Mutating a minibinder against a YbaB/EbfC family protein

The target is a YbaB/EbfC family DNA-binding protein from Micromonosporaceae.

Target sequence: MLGDERDLDEAERWVDSWETQIEERLRRARELSQRVSELTATGRSGDGLVEVTVTGSGTITGLWLDEGIRRQPADRTSEQILAVIRQAMAELATRVARVTEETVGADSDTGRAVISSYAHRVPPVAEDDRDGRR

Starting 70-residue binder: SDERRKKFKELADKAIEKLEAFAKKYPDNPVILARIKRIQKRILESVEDAGNPAQAEIYFFFAREVLNSI

A model of the two together, with the target as the first chain:
């Protein structure tokens, strides 16, 4: 269980060692939390007409449209926005994975969970949905 | 309401309860009690630190890791 209950000196050493390990892991998790909360990622369309910015939580905080969008059909602009959001979320996931490796480690229980969580936030390719492909 | 913050708080409470149960095995040992209380305080502080969904999610995974280590 938590150590040898019949030896108070051993129990004290176990708690001290465990506390030390938990403090180190918490310090690294706190650093991860802080750095992710400060992250942003930006996606841009290839023609430069659409730009989207997302935060570490995945919230969209910026959408910029060049006046050139007025010279194209609205559904093209809609498709570009969705694609650029996907691009921004994919870049965010990459940046989160890098920070995770630098803090808690990519192979820790916490690190694997964080990386998986952000990878699963990336939207599927919208063009496949538009085509109705299987 | 933020489901990730709620889930984090639930796991944090479980970790705090498990630490309390361990401390009850040593009711008159001030060294063990002080160290357990210090860890419980840090867990509670991380709940307050979670100011947005991304932070709450990270601390949730950490709390799960802590709970599994007890």
């Amino acid at each position: 269980m938590l150590g040898d209950e019949r030896d108070l000196d051993e129990a004290e050493r176990w708690v001290d060692s465990w506390e030390t390990q938990i403090e180190e892991r918490l310090r690294r998790a706190r650093e991860l939390s802080q750095r992710v909360s400060e992250l942003t990622a930006t996606g841009r369309s290839g023609d430069g007409l659409v730009e989207v910015t997302v935060t570490g939580s995945g919230t969209i905080t910026g959408l910029w449209l060049d006046e050139g969008i007025r010279r194209q059909p609205a559904d093209r602009t809609s498709e570009q926005i969705l694609a650029v959001i996907r691009q921004a979320m994919a870049e965010l996931a990459t940046r989160v994975a890098r920070v995770t490796e630098e803090t808690v480690g990519a192979d820790s229980d916490t690190g694997r969970a964080v990386i998986s969580s952000y990878a699963h936030r990336v939207p599927p390719v919208a063009e496949d949905d538009r085509d109705g492909r299987r | 309401s933020d489901e990730r913050r709620k889930k984090f708080k639930e796991l944090a409470d479980k970790a705090i309860e498990k630490l309390e149960a361990f401390a009850k095995k040593y009711p008159d040992n001030p060294v063990i009690l002080a160290r357990i209380k210090r860890i419980q305080k840090r867990i509670l502080e991380s709940v307050e630190d979670a100011g947005n969904p991304a932070q709450a999610e990270i601390y949730f995974f950490f709390a799960r890791e802590v709970l599994n280590s007890i």

Every structure here, and every gain, loss or tie, is a computational estimate rather than a measurement.

The first candidate is N29D/D49N/E57Y, and its predicted binding is far worse than that of the template, the best design so far, which remains the starting binder. No reliable complex emerges. In the template, loop residue N29 hydrogen-bonds to target E12, while D49 and E57 form salt bridges with target R30 and R121. Putting an acid beside E12 and removing both bridges could each hurt.

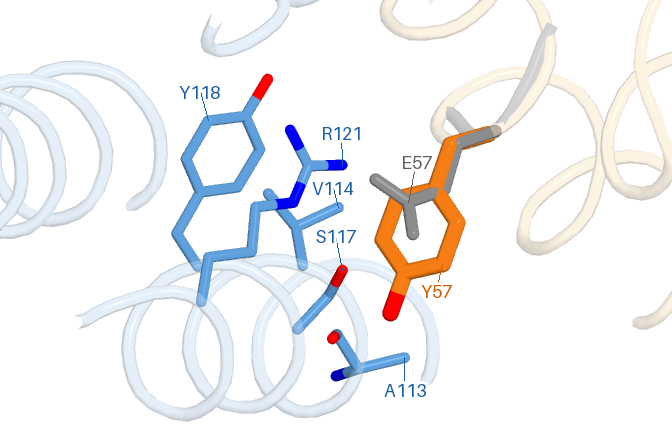
E57Y is laid onto the template's pose near target S117 and R121, with the old side chain gray, the new one orange and target residues blue. Only one of the repeated predictions is pictured each time, with dashes for its possible hydrogen bonds; the description keeps to bonds found in a majority of the models.

After F22W/E45K/I70V, the binder is predicted to bind more loosely. F22, in helix 1, rests against target L2, W14 and V15, whereas the bulkier tryptophan finds no lasting contact. Position 45 hardly engages the target either way, and V70 still meets target W18, so the lost phenylalanine contacts are the likeliest cause.

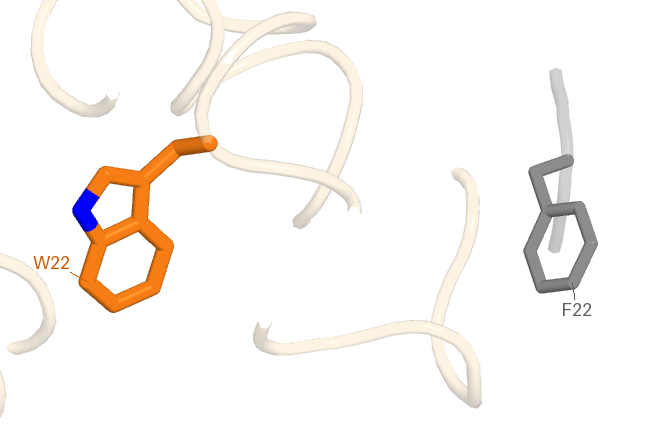
F22W is shown with the old binder laid onto the new pose and no target residue close enough to draw.

E57S/F62D is a large predicted regression from the template, with no dependable binding mode. Both positions lie in helix 3. Serine cannot keep the salt bridge to target R121, and aspartate puts a charge where F62 covers target R25, L26 and A29. Burying a charge on this largely nonpolar patch is probably costly.

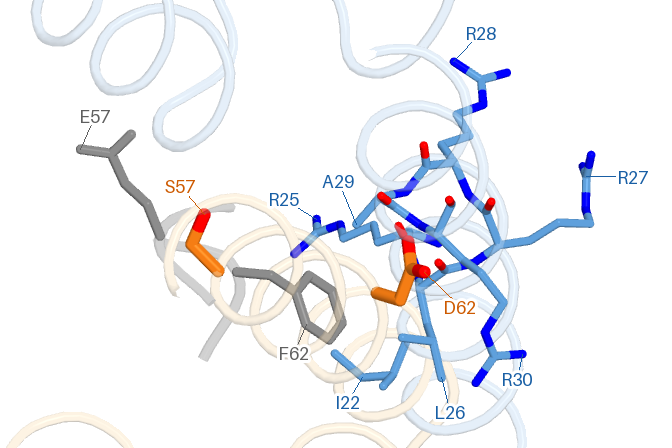
E57S/F62D is laid onto the template's pose, with target R25, L26 and A29 among the residues drawn.

If R35Y/I58Y/Y59Q is tested, it should come out far behind the template. The model cannot place it confidently. R35, in helix 2, loses the charge that pairs with target D16 and E19. In helix 3, tyrosine may crowd the spot I58 fills against target L32, S33 and V36, while glutamine gives up the ring lying on target R30 and S33.

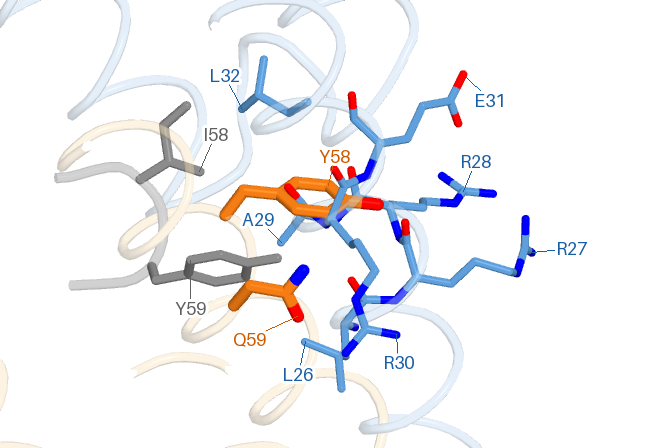
I58Y/Y59Q is laid onto the template's pose beside target residues L26 through L32.

Relative to the template, R35T/I58L/F62W makes the predicted interaction much weaker, again without a trustworthy complex. Threonine is short and uncharged, a poor partner for target D16 and E19. The other mutations preserve hydrophobicity but alter shape, which may matter at closely fitted sites, though their effects cannot be separated.

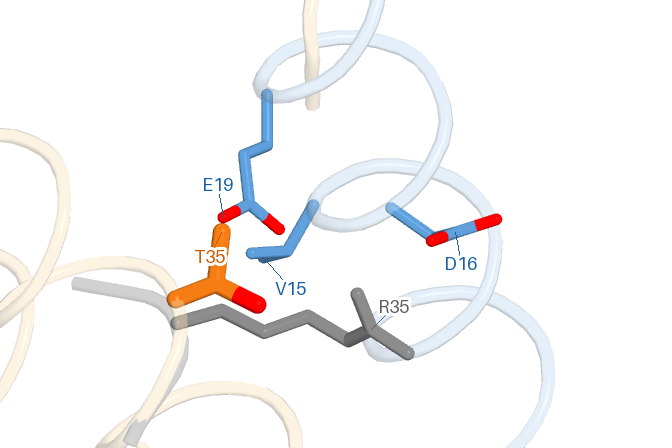
R35T is laid onto the template's pose near target V15, D16 and E19.

When it comes to L19F, predicted binding gets far better, and this candidate becomes the template. Leucine in helix 1 touches only target W18, while phenylalanine also reaches W14. Binder F22, I36 and I43 gain contacts with target A11, V15 and I22, although N29 lets go of target E12. The larger aromatic side chain plausibly fills out the hydrophobic surface facing the tryptophans.

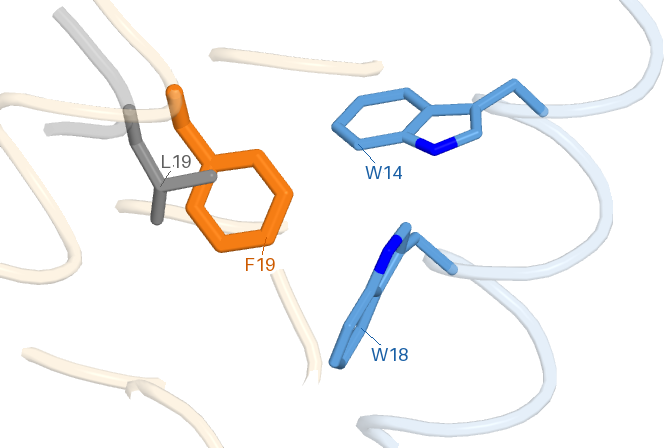
L19F is shown beside target W14 and W18.

After A54E/E57R, the binder is expected to bind far more loosely. In helix 3, A54 sits against target S57, and its replacement instead gains a hydrogen bond to target Y118 and a salt bridge to R121. R57 keeps the hydrogen bond to target S117 but brings a positive charge close to R121. That repulsion may outweigh the new bonds.

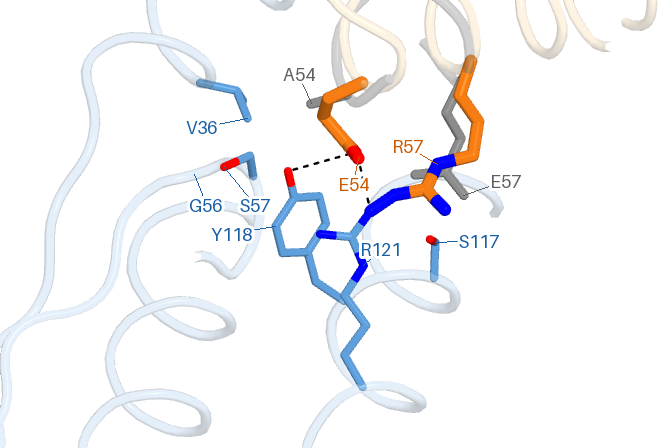
A54E/E57R is shown near target S57, S117, Y118 and R121.

R35H/I70L is a large predicted step back from the template. Histidine trades the salt bridges with target D16 and E19 for a hydrogen bond to E19. At the binder's tip, L70 retains target W18 but loses W14, as does F19. Poorer coverage of W14 might contribute, but neither mutation is isolated.

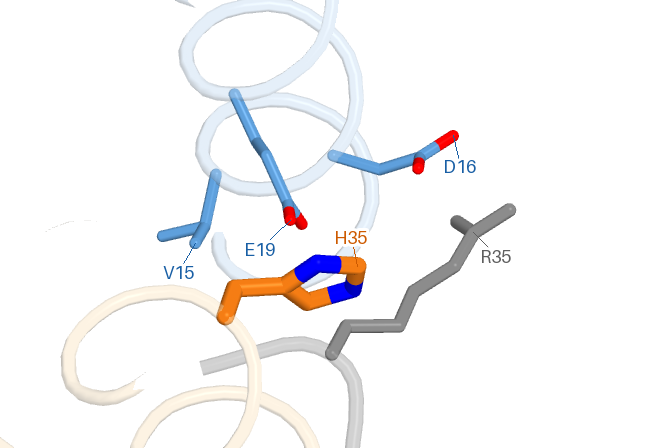
R35H is shown facing target V15, D16 and E19.

If R38N/I39K is tested, it should finish well behind the template. In helix 2, asparagine drops the salt bridge to target E19. K39 gains one to target E23, but replaces an isoleucine nestled against target W18, E19 and I22, and binder F19 and F22 lose contacts too. A new charge pair seems poor compensation for disturbing this hydrophobic patch.

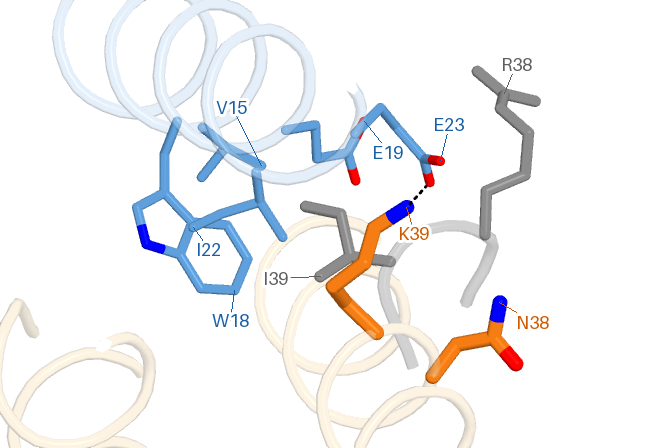
R38N/I39K is shown near target W18, E19, I22 and E23.

Relative to the template, S46G makes the modelled interaction much weaker. The helix 2 serine touches target L26, and glycine makes no steady contact. That small loss hardly explains the outcome. Glycine may also destabilize the helix, which would fit the contacts lost farther away at target A11, W14 and V15.

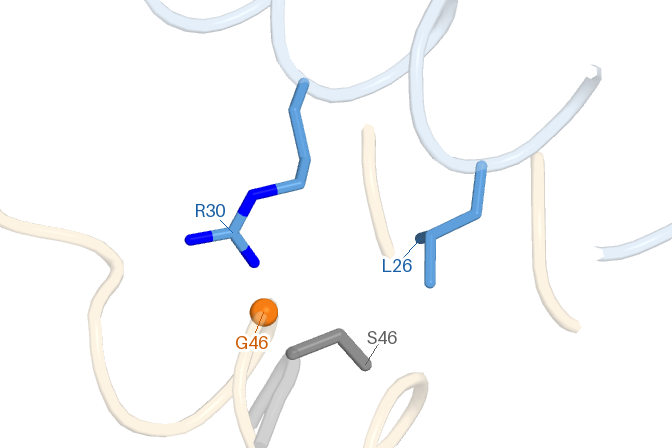
S46G is shown near target L26 and R30.

With I36V/S69E, predicted binding stays about where it was, and the template is kept. The shorter V36, in helix 2, only grazes target V15, which isoleucine contacts fully. Near the end of helix 3, E69 turns a hydrogen bond with target R25 into a salt bridge, but also approaches the like-charged target D109. Gains and losses may cancel.

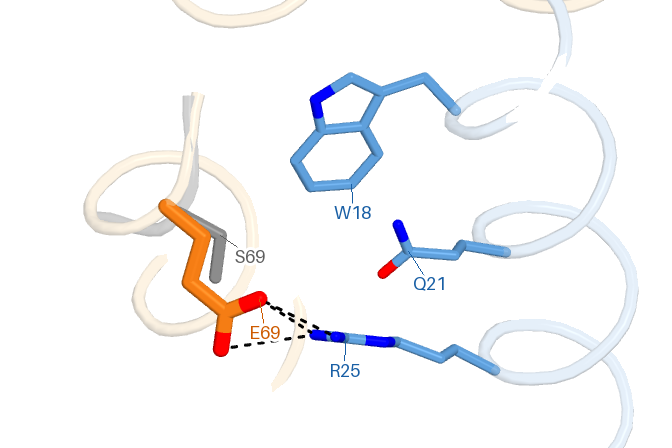
S69E is shown beside target W18, Q21 and R25.

After R35H/E45S/S69E, the binder is predicted to bind tighter, and this candidate becomes the template. H35 lies against target V15 and D16 and hydrogen-bonds to E19, E69 pairs with target R25, and position 45 stays off the interface. Binder I32 gains target A11 and V15, while F19 loses W14, so that contact is evidently dispensable here. R35H and S69E fared differently in earlier company, which suggests that the combination matters.

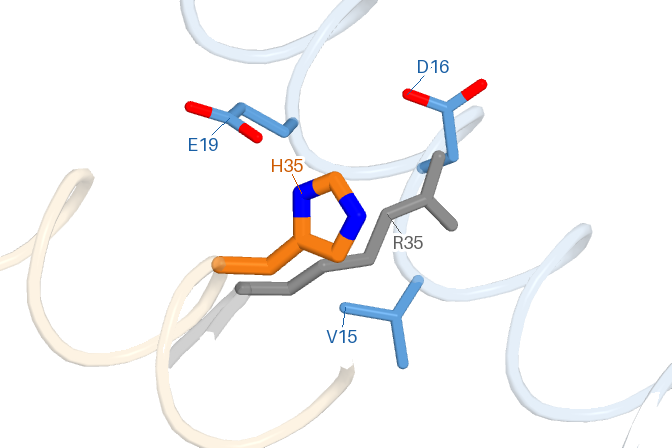
R35H is shown near target V15, D16 and E19, with the old binder laid onto the new pose.

N29Y/E65T is a steep predicted decline from the template, leaving no reliable complex. Tyrosine replaces the asparagine that hydrogen-bonds to target E12. E65, in helix 3, forms a salt bridge with target R25 and hydrogen-bonds to the side chain and backbone of target T110. Threonine probably lacks the reach and charge to maintain this network.

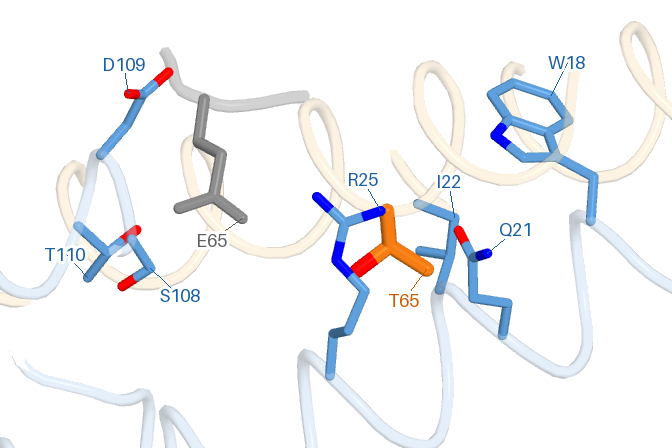
E65T is laid onto the template's pose near target R25, D109 and T110.

If I39F/S46V/E65Y is tested, it should fall far short of the template. Its placement on the target is unresolved. Phenylalanine may overfill the isoleucine's site at target W18 and I22, valine favors helices only weakly, and tyrosine removes the charge that E65 offers target R25. Any of these could contribute.

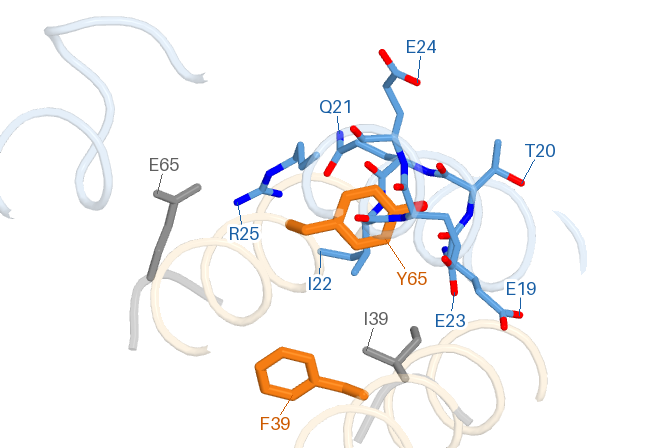
I39F/E65Y is laid onto the template's pose beside target residues E19 through R25.

Relative to the template, E69Y makes the predicted interaction much weaker, with no convincing docked structure. This lone mutation removes a salt bridge to target R25. Since serine also supports a modelled complex here, the ring's bulk may matter as well as the missing charge.

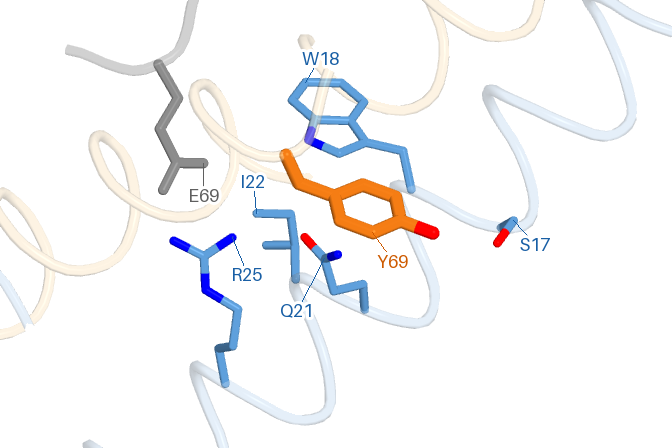
E69Y is laid onto the template's pose near target W18, Q21 and R25.

As for H35R/F61M/F62L, predicted binding gets far worse. R35 restores salt bridges to target D16 and E19, but helix 3 covers less surface. M61 keeps target T110 and A113 while losing V114 and S117, and L62 loses target A29. Binder E65 also loses its bond to the backbone of target T110. The broad rings seem to be worth more than the recovered bridges.

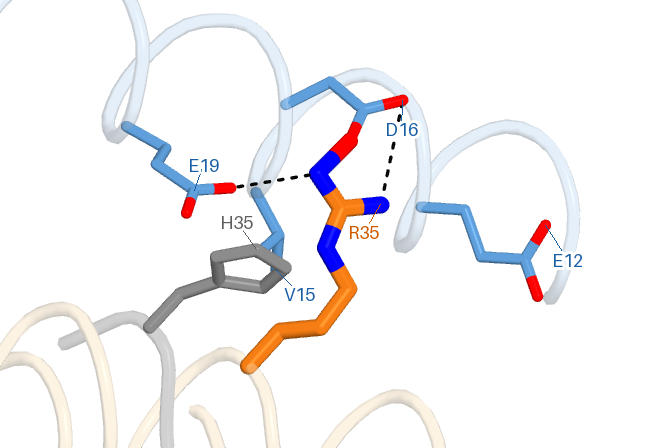
H35R is shown near target E12, V15, D16 and E19.

After D13L/N29R, the binder is expected to bind tighter, and the candidate becomes the template. Position 13, in helix 1, has no steady target contact before or after. N29 only hydrogen-bonds to target E12, whereas R29 forms salt bridges with target E5, D9 and E12 and lies along L8, which binder Y26 now touches too. A long, positive side chain suits this acidic stretch and probably drives the gain, although D13L is never tested separately.

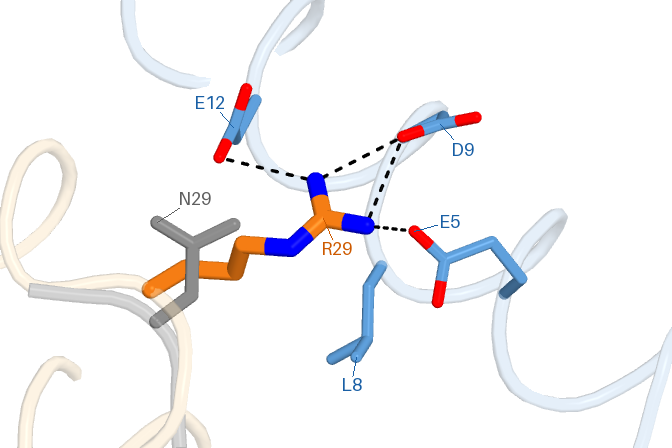
N29R is shown beside target E5, L8, D9 and E12.

This is the best design overall. It carries D13L/L19F/N29R/R35H/E45S/S69E and is predicted, with a confident interface, to bind far better than the starting binder.

Final sequence: SDERRKKFKELALKAIEKFEAFAKKYPDRPVILAHIKRIQKRILSSVEDAGNPAQAEIYFFFAREVLNEI

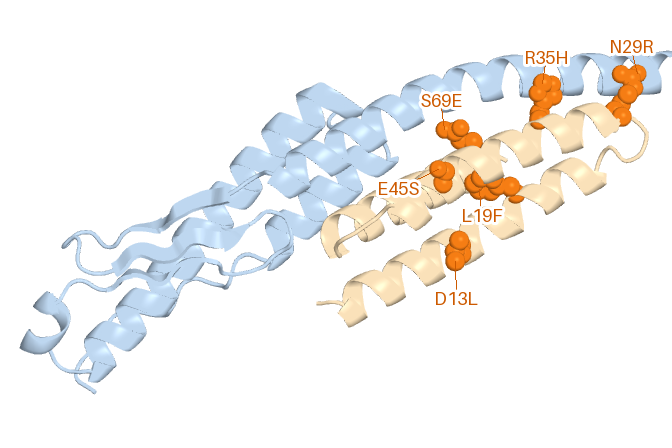
The final complex has the target in pale blue, the binder in pale orange and the mutated side chains as orange spheres.

Against this target, the predictions favor a closely fitted hydrophobic surface. Binder F22, I32, I39, V66 and I70 cover the stripe of target A11, W14, V15, W18 and I22, while I58, F61 and F62 cover target L26, A29, L32, V36, A113 and V114. Phenylalanine at binder position 19 gives the largest predicted gain, though it makes no steady target contact in the final model and may help indirectly.

Around that surface, the predictions favor complementary charges: binder R29 and R38 facing the target's acidic E5, D9, E12 and E19, and binder E57, E65 and E69 facing target R121 and R25. Histidine at binder position 35 is favored only in some combinations. The predictions disfavor glycine at binder position 46 and tyrosine at 69. Less certainly, because those candidates carry several mutations, they disfavor a positive charge at 57, charges at 39 or 62, loss of E65, and reshaping the side chains at 22, 58, 61 and 62.